A binder for this site on a bacterial caffeoyl-CoA O-methyltransferase faced a problem of mixed chemistry. Helices and strands presented aromatic and aliphatic side chains, which are favorable to bury, alongside charged groups, which are costly to strip of water. The candidates below were variants of a nanobody directed at that surface. All structures and binding changes were predicted by computation, and none was observed experimentally.

Target sequence: MSIFLVAARNILEIGTLGGYSTIWLARALPSGGRIVTLEASEKHAEIARSNIERANLNDRIEIRVGLALDSLKQIENEKYEPFYFIFIDADKQNNPAYFEWALKLSRPGTVIIGDNVVREGEVIDNTSNDPRVQGIRRFYELIAAEPRVSATALQTVGSKGYDGFVMAVVKE

Starting nanobody: QLQLVESGGGLVQAGGSMRLSCAASGSYNPVFMGWHRQAPGKQRELVAAIFLGKLFYDDSVKGRFTISRDNTKNTVYLQMNSLKVEDTAVYYCARLVLVEGPRWYWGQGTQVTVSS

Here is the predicted structure of the unmutated complex.
């Protein structure tokens, strides 16, 4: 079991931006763990590489540049081992698709967190024309209806659930 | 294992201030550090958090409460100002760490009572 335990400590991040959350996650990793972080913008990826180098974390973090949905399919095709922690912090309209991918790439016990900040406390209830709001609403609906995750493990920051994050835990 | 100990609770008059502390006895680096509260007969609710370096607050405490950390003391604080009777609850700190997979740790709780 020792090889299995070592190999099972990887994190997936969808949305790198400047790499600050990536660095926080890397500092939380156990020994031998790695982060795979997905970024569509080469400009953001270069900024992230610089920040990661300054933090001395190059050997813990792999940046994949390209559209996240393409990178996720490539990760699946590579038979990448399941991720223990998955952080979704990219284009909100695609959160439903990112959640389905997170489930595919997860294992029992995996924590999936979505950063669902919609600035200034926007309410989702009937703002149906904004794709970001629709994506966040569908993300909540998918998590609530998904038998493979525990709905009681959802922790929303803020009373409205849109100025914080959402969490799901994959069941046994 | 990681132990979390809350301190600083007690009785305070409405409009007053109080600071809670949450000390960790361990070397794990958390991805989440937060404060929850549970009033009698109510569900436990998240009050404030530091998640991946970002600060988050429940709407009911924004502008009144401030979460902060001291990494050298492995301690997270909750500064509570302009306290209201509605803030009366048991306050719990929590951390999410990723060692051997994701695991939540909770403190034992500290009572905060706000009198009118």
């Amino acid at each position: 079991m020792s090889i299995f335990l070592v190999a099972a400590r990887n994190i997936l991040e969808i949305g790198t931006l400047g790499g600050y959350s990536t660095i926080w996650l890397a500092r939380a990793l156990p020994s031998g763990g790695r982060i795979v972080t997905l970024e569509a913008s080469e400009k953001h990826a270069e900024i992230a590489r610089s920040n990661i180098e300054r933090a001395n974390l190059n050997d813990r973090i792999e940046i994949r540049v390209g559209l996240a949905l393409d990178s996720l399919k490539q990760i699946e095709n590579e038979k990448y081992e399941p991720f223990y922690f998955i952080f979704i912090d990219a284009d909100k309209q695609n959160n439903p698709a990112y959640f389905e991918w997170a489930l595919k790439l997860s294992r029992p016990g995996t924590v999936i967190i979505g950063d669902n900040v919609v600035r200034e406390g926007e309410v989702i209830d009937n703002t149906s024309n904004d794709p970001r709001v629709q994506g966040i609403r569908r993300f909540y609906e998918l998590i609530a209806a998904e038998p493979r995750v525990s709905a009681t493990a959802l922790q929303t920051v803020g009373s409205k659930g849109y100025d914080g994050f959402v969490m799901a835990v994959v069941k046994e | 294992q990681l132990q979390l100990v809350e301190s600083g609770g007690g009785l305070v008059q409405a409009g007053g201030s109080m600071r809670l502390s949450c000390a960790a006895s361990g070397s794990y680096n958390p991805v989440f550090m937060g404060w929850h509260r549970q009033a009698p007969g109510k569900q436990r609710e998240l009050v404030a958090a530091i998640f991946l370096g970002k600060l988050f607050y429940d709407d009911s405490v924004k502008g009144r409460f401030t979460i902060s950390r001291d990494n050298t003391k492995n301690t997270v604080y909750l500064q509570m100002n302009s306290l209201k009777v509605e803030d009366t609850a048991v306050y719990y700190c929590a951390r999410l760490v990723l060692v051997e997979g994701p695991r939540w740790y909770w403190g034992q709780g500290t009572q905060v009572t706000v009198s009118s």

Each candidate was built from the template, the best design so far, and replaced it only if predicted to bind better.

The first candidate changed valine 31 to alanine in the binder's CDR1, where valine grazed the target's Leu25, Ala28 and Phe85. It was predicted to bind less strongly than the template. Alanine made no steady contact, suggesting that even the lightly touching valine filled useful space.

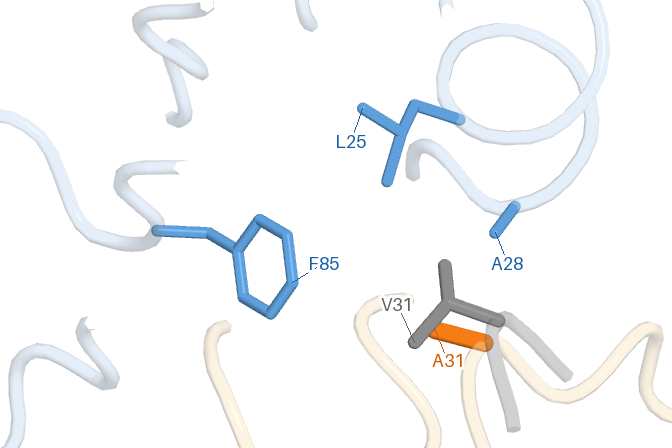
Valine 31 to alanine near target Leu25, Ala28 and Phe85, with the old side chain gray, the new one orange and target residues blue. Dashes in these pictures mark polar contacts in a single prediction; the text counts only contacts that most of the models share.

Valine 31 to phenylalanine came together with leucine 52 to tyrosine in CDR2, where leucine rested on target Trp24, Leu25 and Phe87. The modelled grip was far looser. No reliable pose emerged, so contacts could not explain the loss or assign it to either mutation.

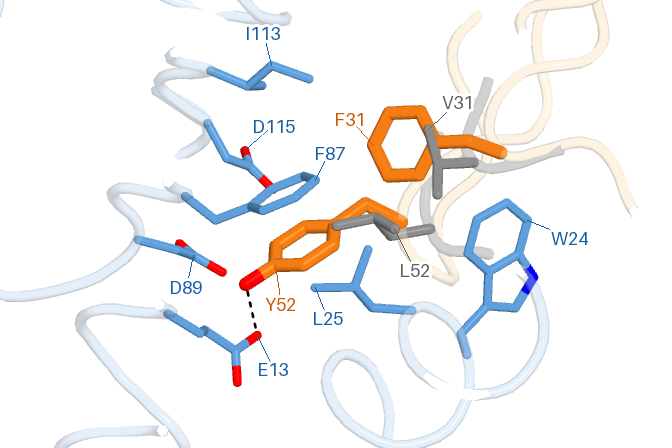
Leucine 52 to tyrosine and valine 31 to phenylalanine, with target Trp24, Leu25 and Phe87.

Leucine 52 to phenylalanine altered that same CDR2 contact alone. The complex was expected to form less readily. The pose was again uncertain, though the ring may have been too large for leucine's space.

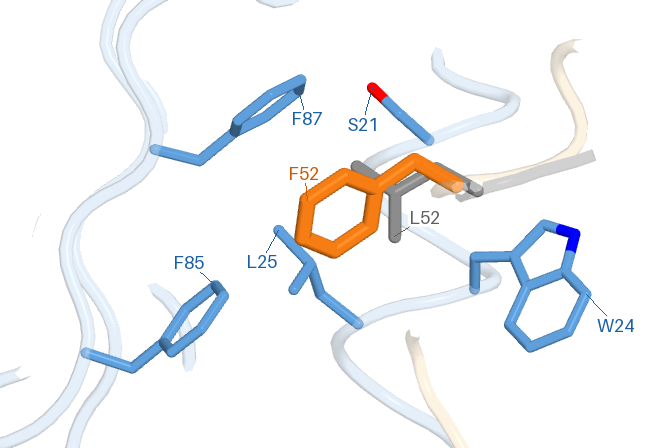
Leucine 52 to phenylalanine near target Trp24, Leu25 and Phe87.

Valine 31 to glutamine put an amide at the light contact with target Leu25, Ala28 and Phe85. Predicted binding was weaker. Glutamine lay against Ala28, but binder Asn29 lost its hydrogen bond to the target's Arg27 backbone, hinting that CDR1 sat best with valine's compact, branched shape.

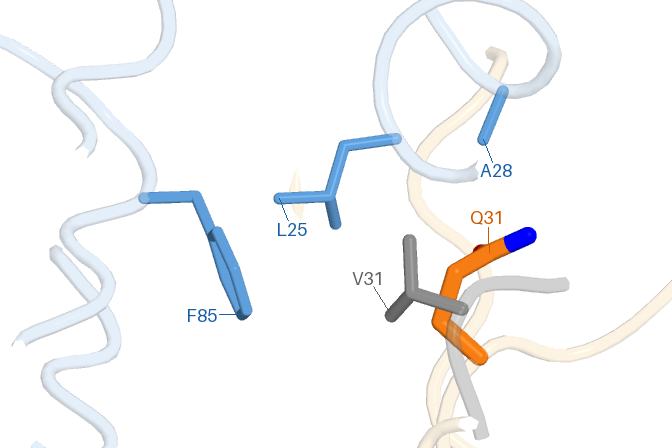
Valine 31 to glutamine beside target Leu25, Ala28 and Phe85.

Asparagine 29 to tryptophan replaced that hydrogen-bonding CDR1 residue, while glycine 53 to isoleucine added bulk where CDR2 brushed target Trp24. The computed grip was about as tight as before. Trp29 covered target Trp24, Arg27 and Ala28, and Ile53 reached target Tyr20. The added packing may have merely offset the lost bond.

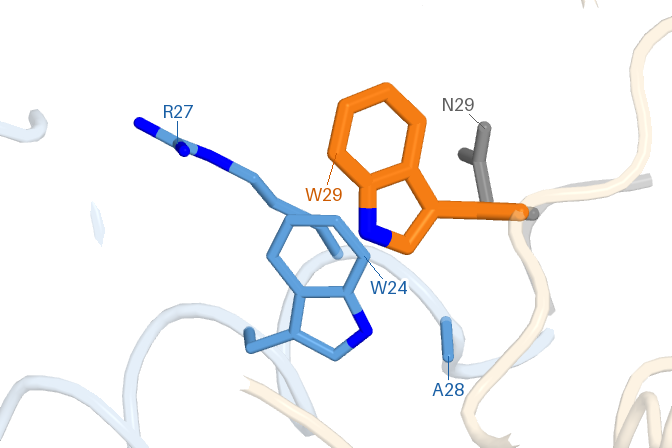
Asparagine 29 to tryptophan with target Trp24, Arg27 and Ala28.

Leucine 52 to histidine returned to the contact with target Trp24, Leu25 and Phe87. The complex was predicted to form about as readily. Histidine met target Tyr20, Ser21 and Trp24 and hydrogen-bonded to the Ser21 backbone. Its smaller, polar ring apparently found a fit unavailable to phenylalanine.

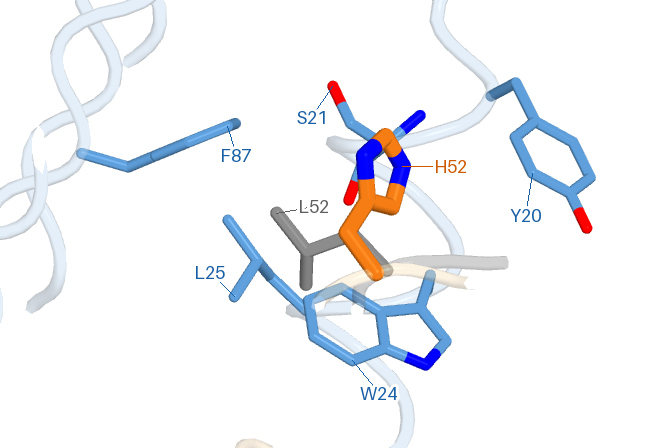
Leucine 52 to histidine among target Tyr20, Ser21 and Trp24.

In CDR3, tryptophan 104 to leucine replaced a ring lying on target Met167. This candidate was predicted to bind more strongly and became the template. Leu104 had no steady target contact, but binder Leu96 now reached Met167, and framework Leu46 met target Gln155. Removing the bulky indole may have let other residues settle closer.

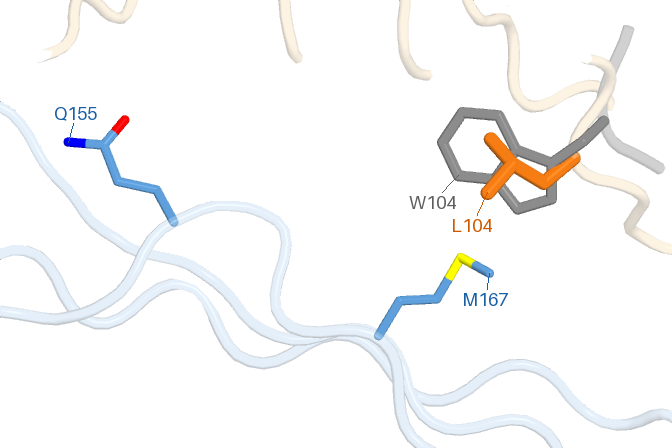
Tryptophan 104 to leucine near target Gln155 and Met167.

Asparagine 29 to aspartate, at the contact with target Arg27 and Ala28, accompanied phenylalanine 56 to tryptophan, where CDR2 leaned on target Val117 and Phe165. The modelled grip was essentially unchanged. Asp29 lost the backbone hydrogen bond, while Trp56 kept both hydrophobic partners, which perhaps preserved the fit.

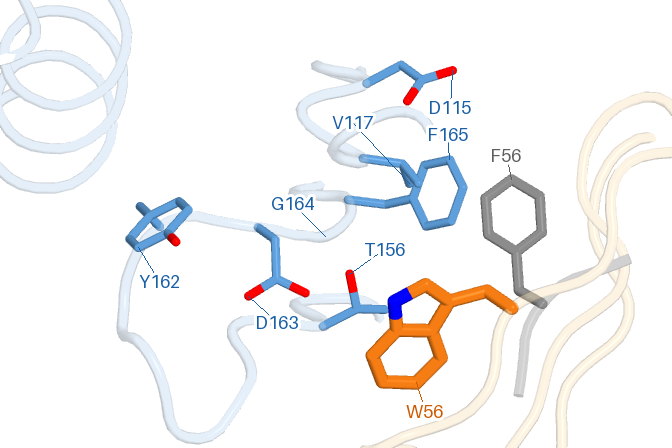
Phenylalanine 56 to tryptophan with target Val117 and Phe165.

Leucine 98 to isoleucine changed a CDR3 residue that pressed on target Phe85 and hydrogen-bonded through its backbone to target Tyr84. The complex was expected to form about as readily. Isoleucine kept both interactions and added target Ala28, consistent with an even exchange of similar hydrophobic side chains.

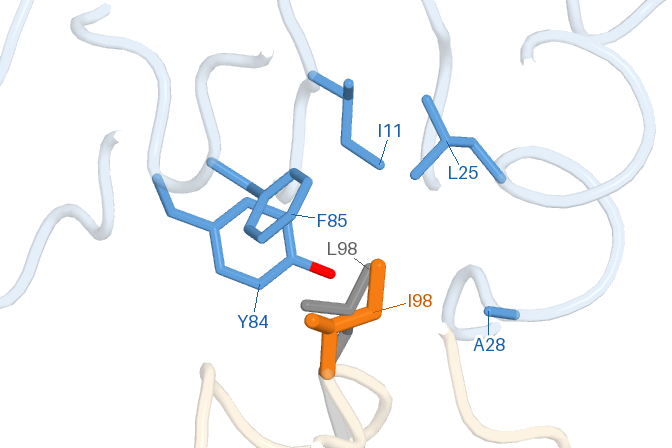
Leucine 98 to isoleucine beside target Ala28, Tyr84 and Phe85.

Lysine 54 to asparagine removed a CDR2 charge that, in this template, only skirted target Asp89 and Asp115. Predicted binding stayed about level. Asparagine brushed target Tyr20, and the lysine's loose contacts had probably contributed little.

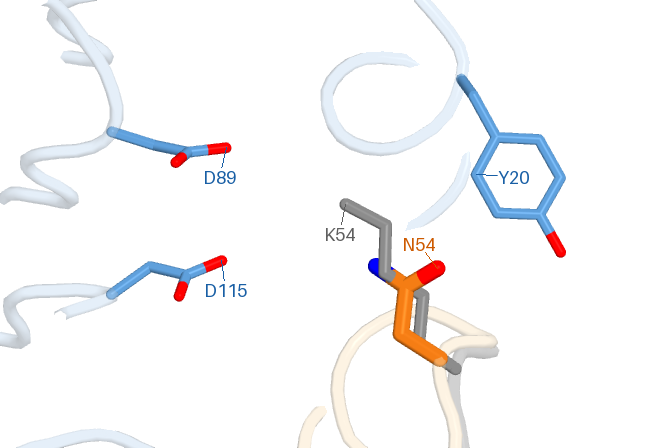
Lysine 54 to asparagine near target Tyr20, Asp89 and Asp115.

Valine 31 to glutamine was then paired with glycine 101 to alanine, where CDR3 grazed target Arg9 and Tyr84. The computed grip was far looser. The pose shifted, Gln31 moved onto target Trp24, Ala101 only skimmed Tyr84, and binder Asn29 lost its hold on target Arg27 and Ala28. Glutamine had already been unfavorable alone, but alanine's share was not isolated.

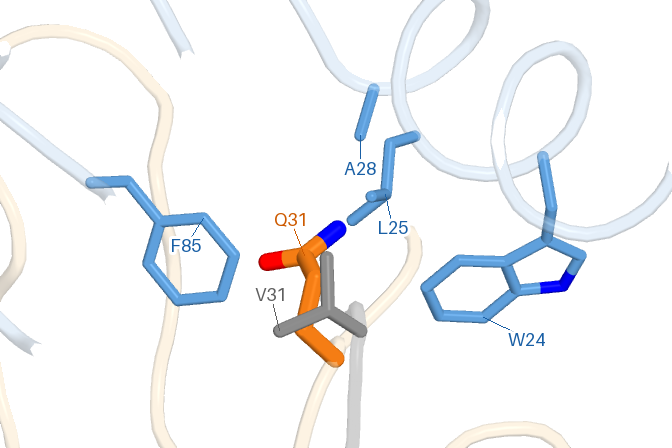
Valine 31 to glutamine with target Trp24, Leu25, Ala28 and Phe85.

Phenylalanine 56 to tyrosine, over target Val117 and Phe165, came with leucine 104 to glutamine, at a position lacking steady contact. The complex was predicted to form about as readily. Tyr56 kept Phe165 and hydrogen-bonded to target Asp115, while Gln104 grazed target Met167. The mutations could have been individually neutral or could have cancelled.

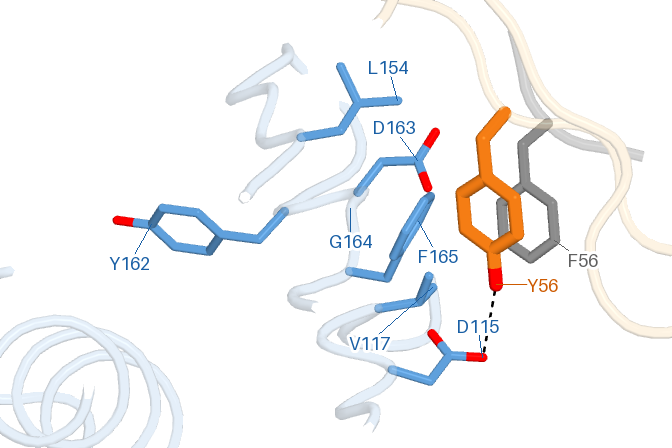
Phenylalanine 56 to tyrosine near target Asp115, Val117 and Phe165.

Leucine 104 to phenylalanine put a ring at that same unengaged position. The candidate was predicted to bind about as strongly as the template. Phe104 reached target Leu154 and Met167 as binder Leu96 lost Met167, seemingly an even trade.

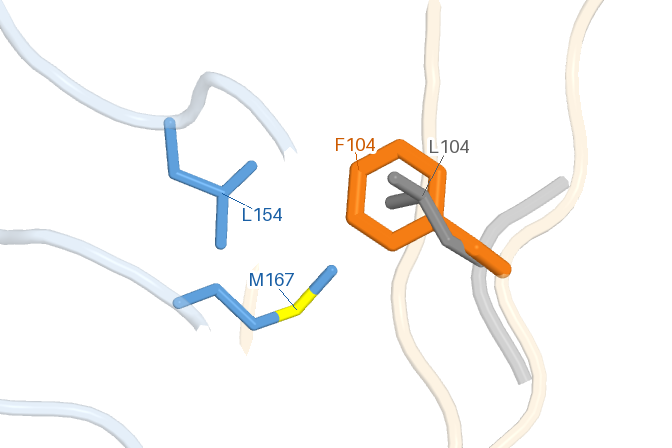
Leucine 104 to phenylalanine with target Leu154 and Met167.

Leucine 98 to asparagine introduced polarity at the contact with target Tyr84 and Phe85. The modelled grip was much looser. Asparagine only skimmed target Ile11, Ala28, Leu29 and Pro30, and binder Asn29 lost its hydrogen bond. Since isoleucine had been tolerated, this spot probably needed a hydrophobic side chain.

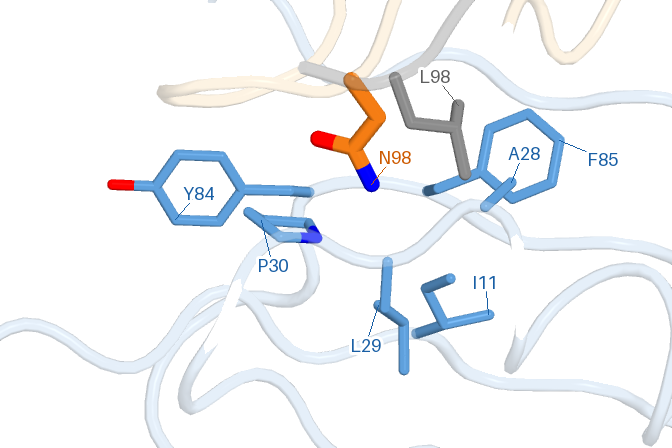
Leucine 98 to asparagine among target Ile11, Ala28, Tyr84 and Phe85.

Glycine 53 to methionine, near target Tyr20 and Trp24, joined proline 102 to phenylalanine, where CDR3 nestled against target Tyr84, Phe85 and Val111. The complex was expected to form less readily. Met53 lay on Trp24, Phe102 met target Arg9, Leu29 and Tyr84, and binder Leu98 lost its backbone bond to Tyr84. Proline may have shaped the loop, though neither mutation was tested alone.

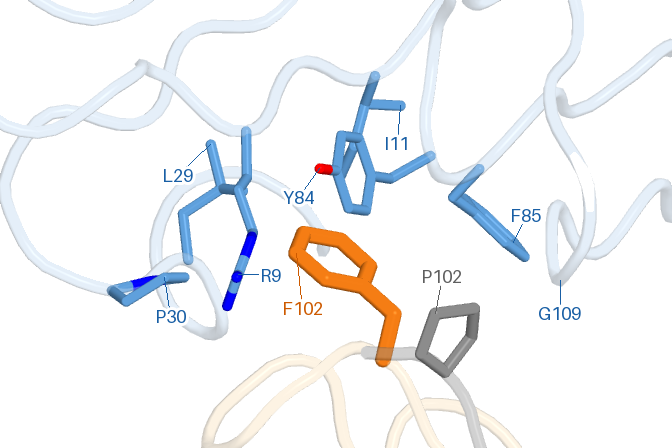
Proline 102 to phenylalanine near target Arg9, Leu29, Tyr84 and Phe85.

Phenylalanine 56 to arginine placed a charge where the ring had covered target Val117 and Phe165. Predicted binding was stronger, and this candidate became the template. Arginine kept Val117 and formed a salt bridge with target Asp115. Its hydrocarbon stem and positive tip likely suited these adjoining oily and acidic groups.

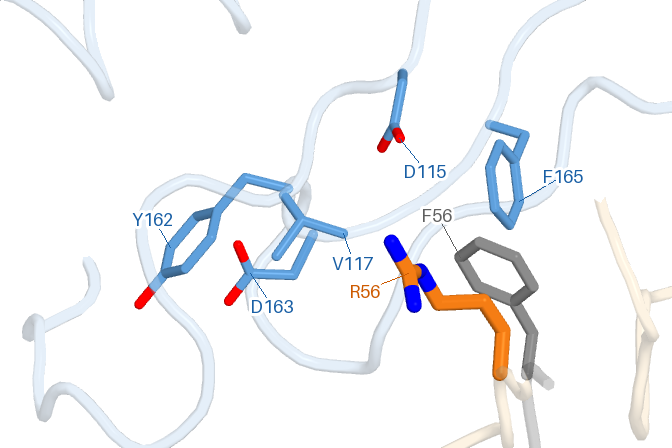
Phenylalanine 56 to arginine with target Asp115, Val117 and Phe165.

Leucine 104 to tryptophan restored the starting residue where leucine now rested on target Met167. The computed grip was looser. Tryptophan also touched Met167, and binder Lys54 gained a salt bridge to target Asp89. These contacts did not explain the loss, which nonetheless agreed with the indole being too bulky.

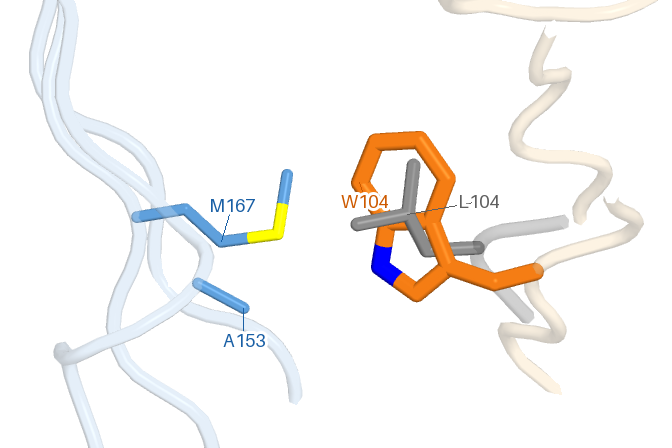
Leucine 104 to tryptophan beside target Ala153 and Met167.

Phenylalanine 51 to leucine, where CDR2 pressed on target Phe87 and Ile113, was combined with arginine 56 to tyrosine, at the contact with target Asp115 and Val117. The complex was predicted to form more readily, and both mutations were kept. Leu51 lay against target Ile113 and Phe165, while Tyr56 hydrogen-bonded to Asp115 and covered target Val117, Gly164 and Phe165. Binder Val31, His36 and Ala49 also gained contacts. The smaller leucine may have let CDR2 seat more closely, but neither mutation could be credited alone.

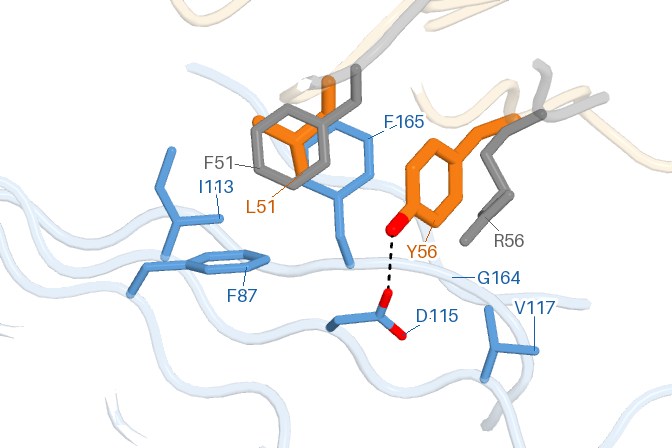
Arginine 56 to tyrosine and phenylalanine 51 to leucine, with target Phe87, Ile113, Asp115 and Phe165.

That candidate was the best overall. It differed from the start by Leu51, Tyr56 and Leu104, and was predicted to bind far more strongly.

Final nanobody: QLQLVESGGGLVQAGGSMRLSCAASGSYNPVFMGWHRQAPGKQRELVAAILLGKLYYDDSVKGRFTISRDNTKNTVYLQMNSLKVEDTAVYYCARLVLVEGPRLYWGQGTQVTVSS

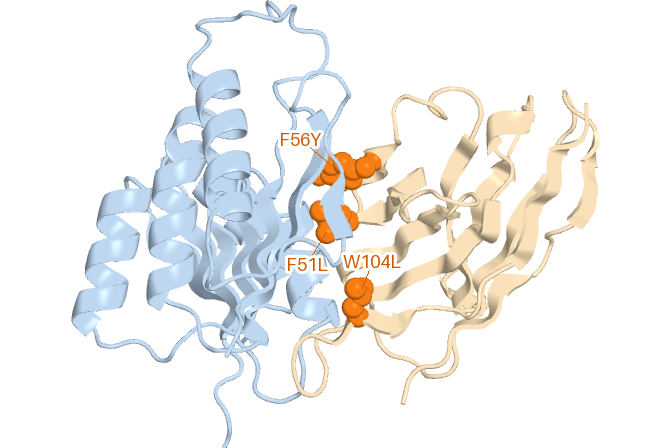
The final complex, with the target pale blue, the binder pale orange and side chains differing from the start as orange spheres.

Overall, the predictions favored moderately sized hydrophobic side chains against this target's nonpolar surface: binder Leu52 on Trp24, Leu25 and Phe87, binder Val31 and a leucine or isoleucine at 98 on Phe85, and binder Pro102 on Tyr84 and Val111. At binder position 56, they favored a residue that could both pack and engage target Asp115, either arginine or, better still, tyrosine accompanied by Leu51. They disfavored tryptophan at 104, phenylalanine at 52, alanine or glutamine at 31, and especially asparagine at 98.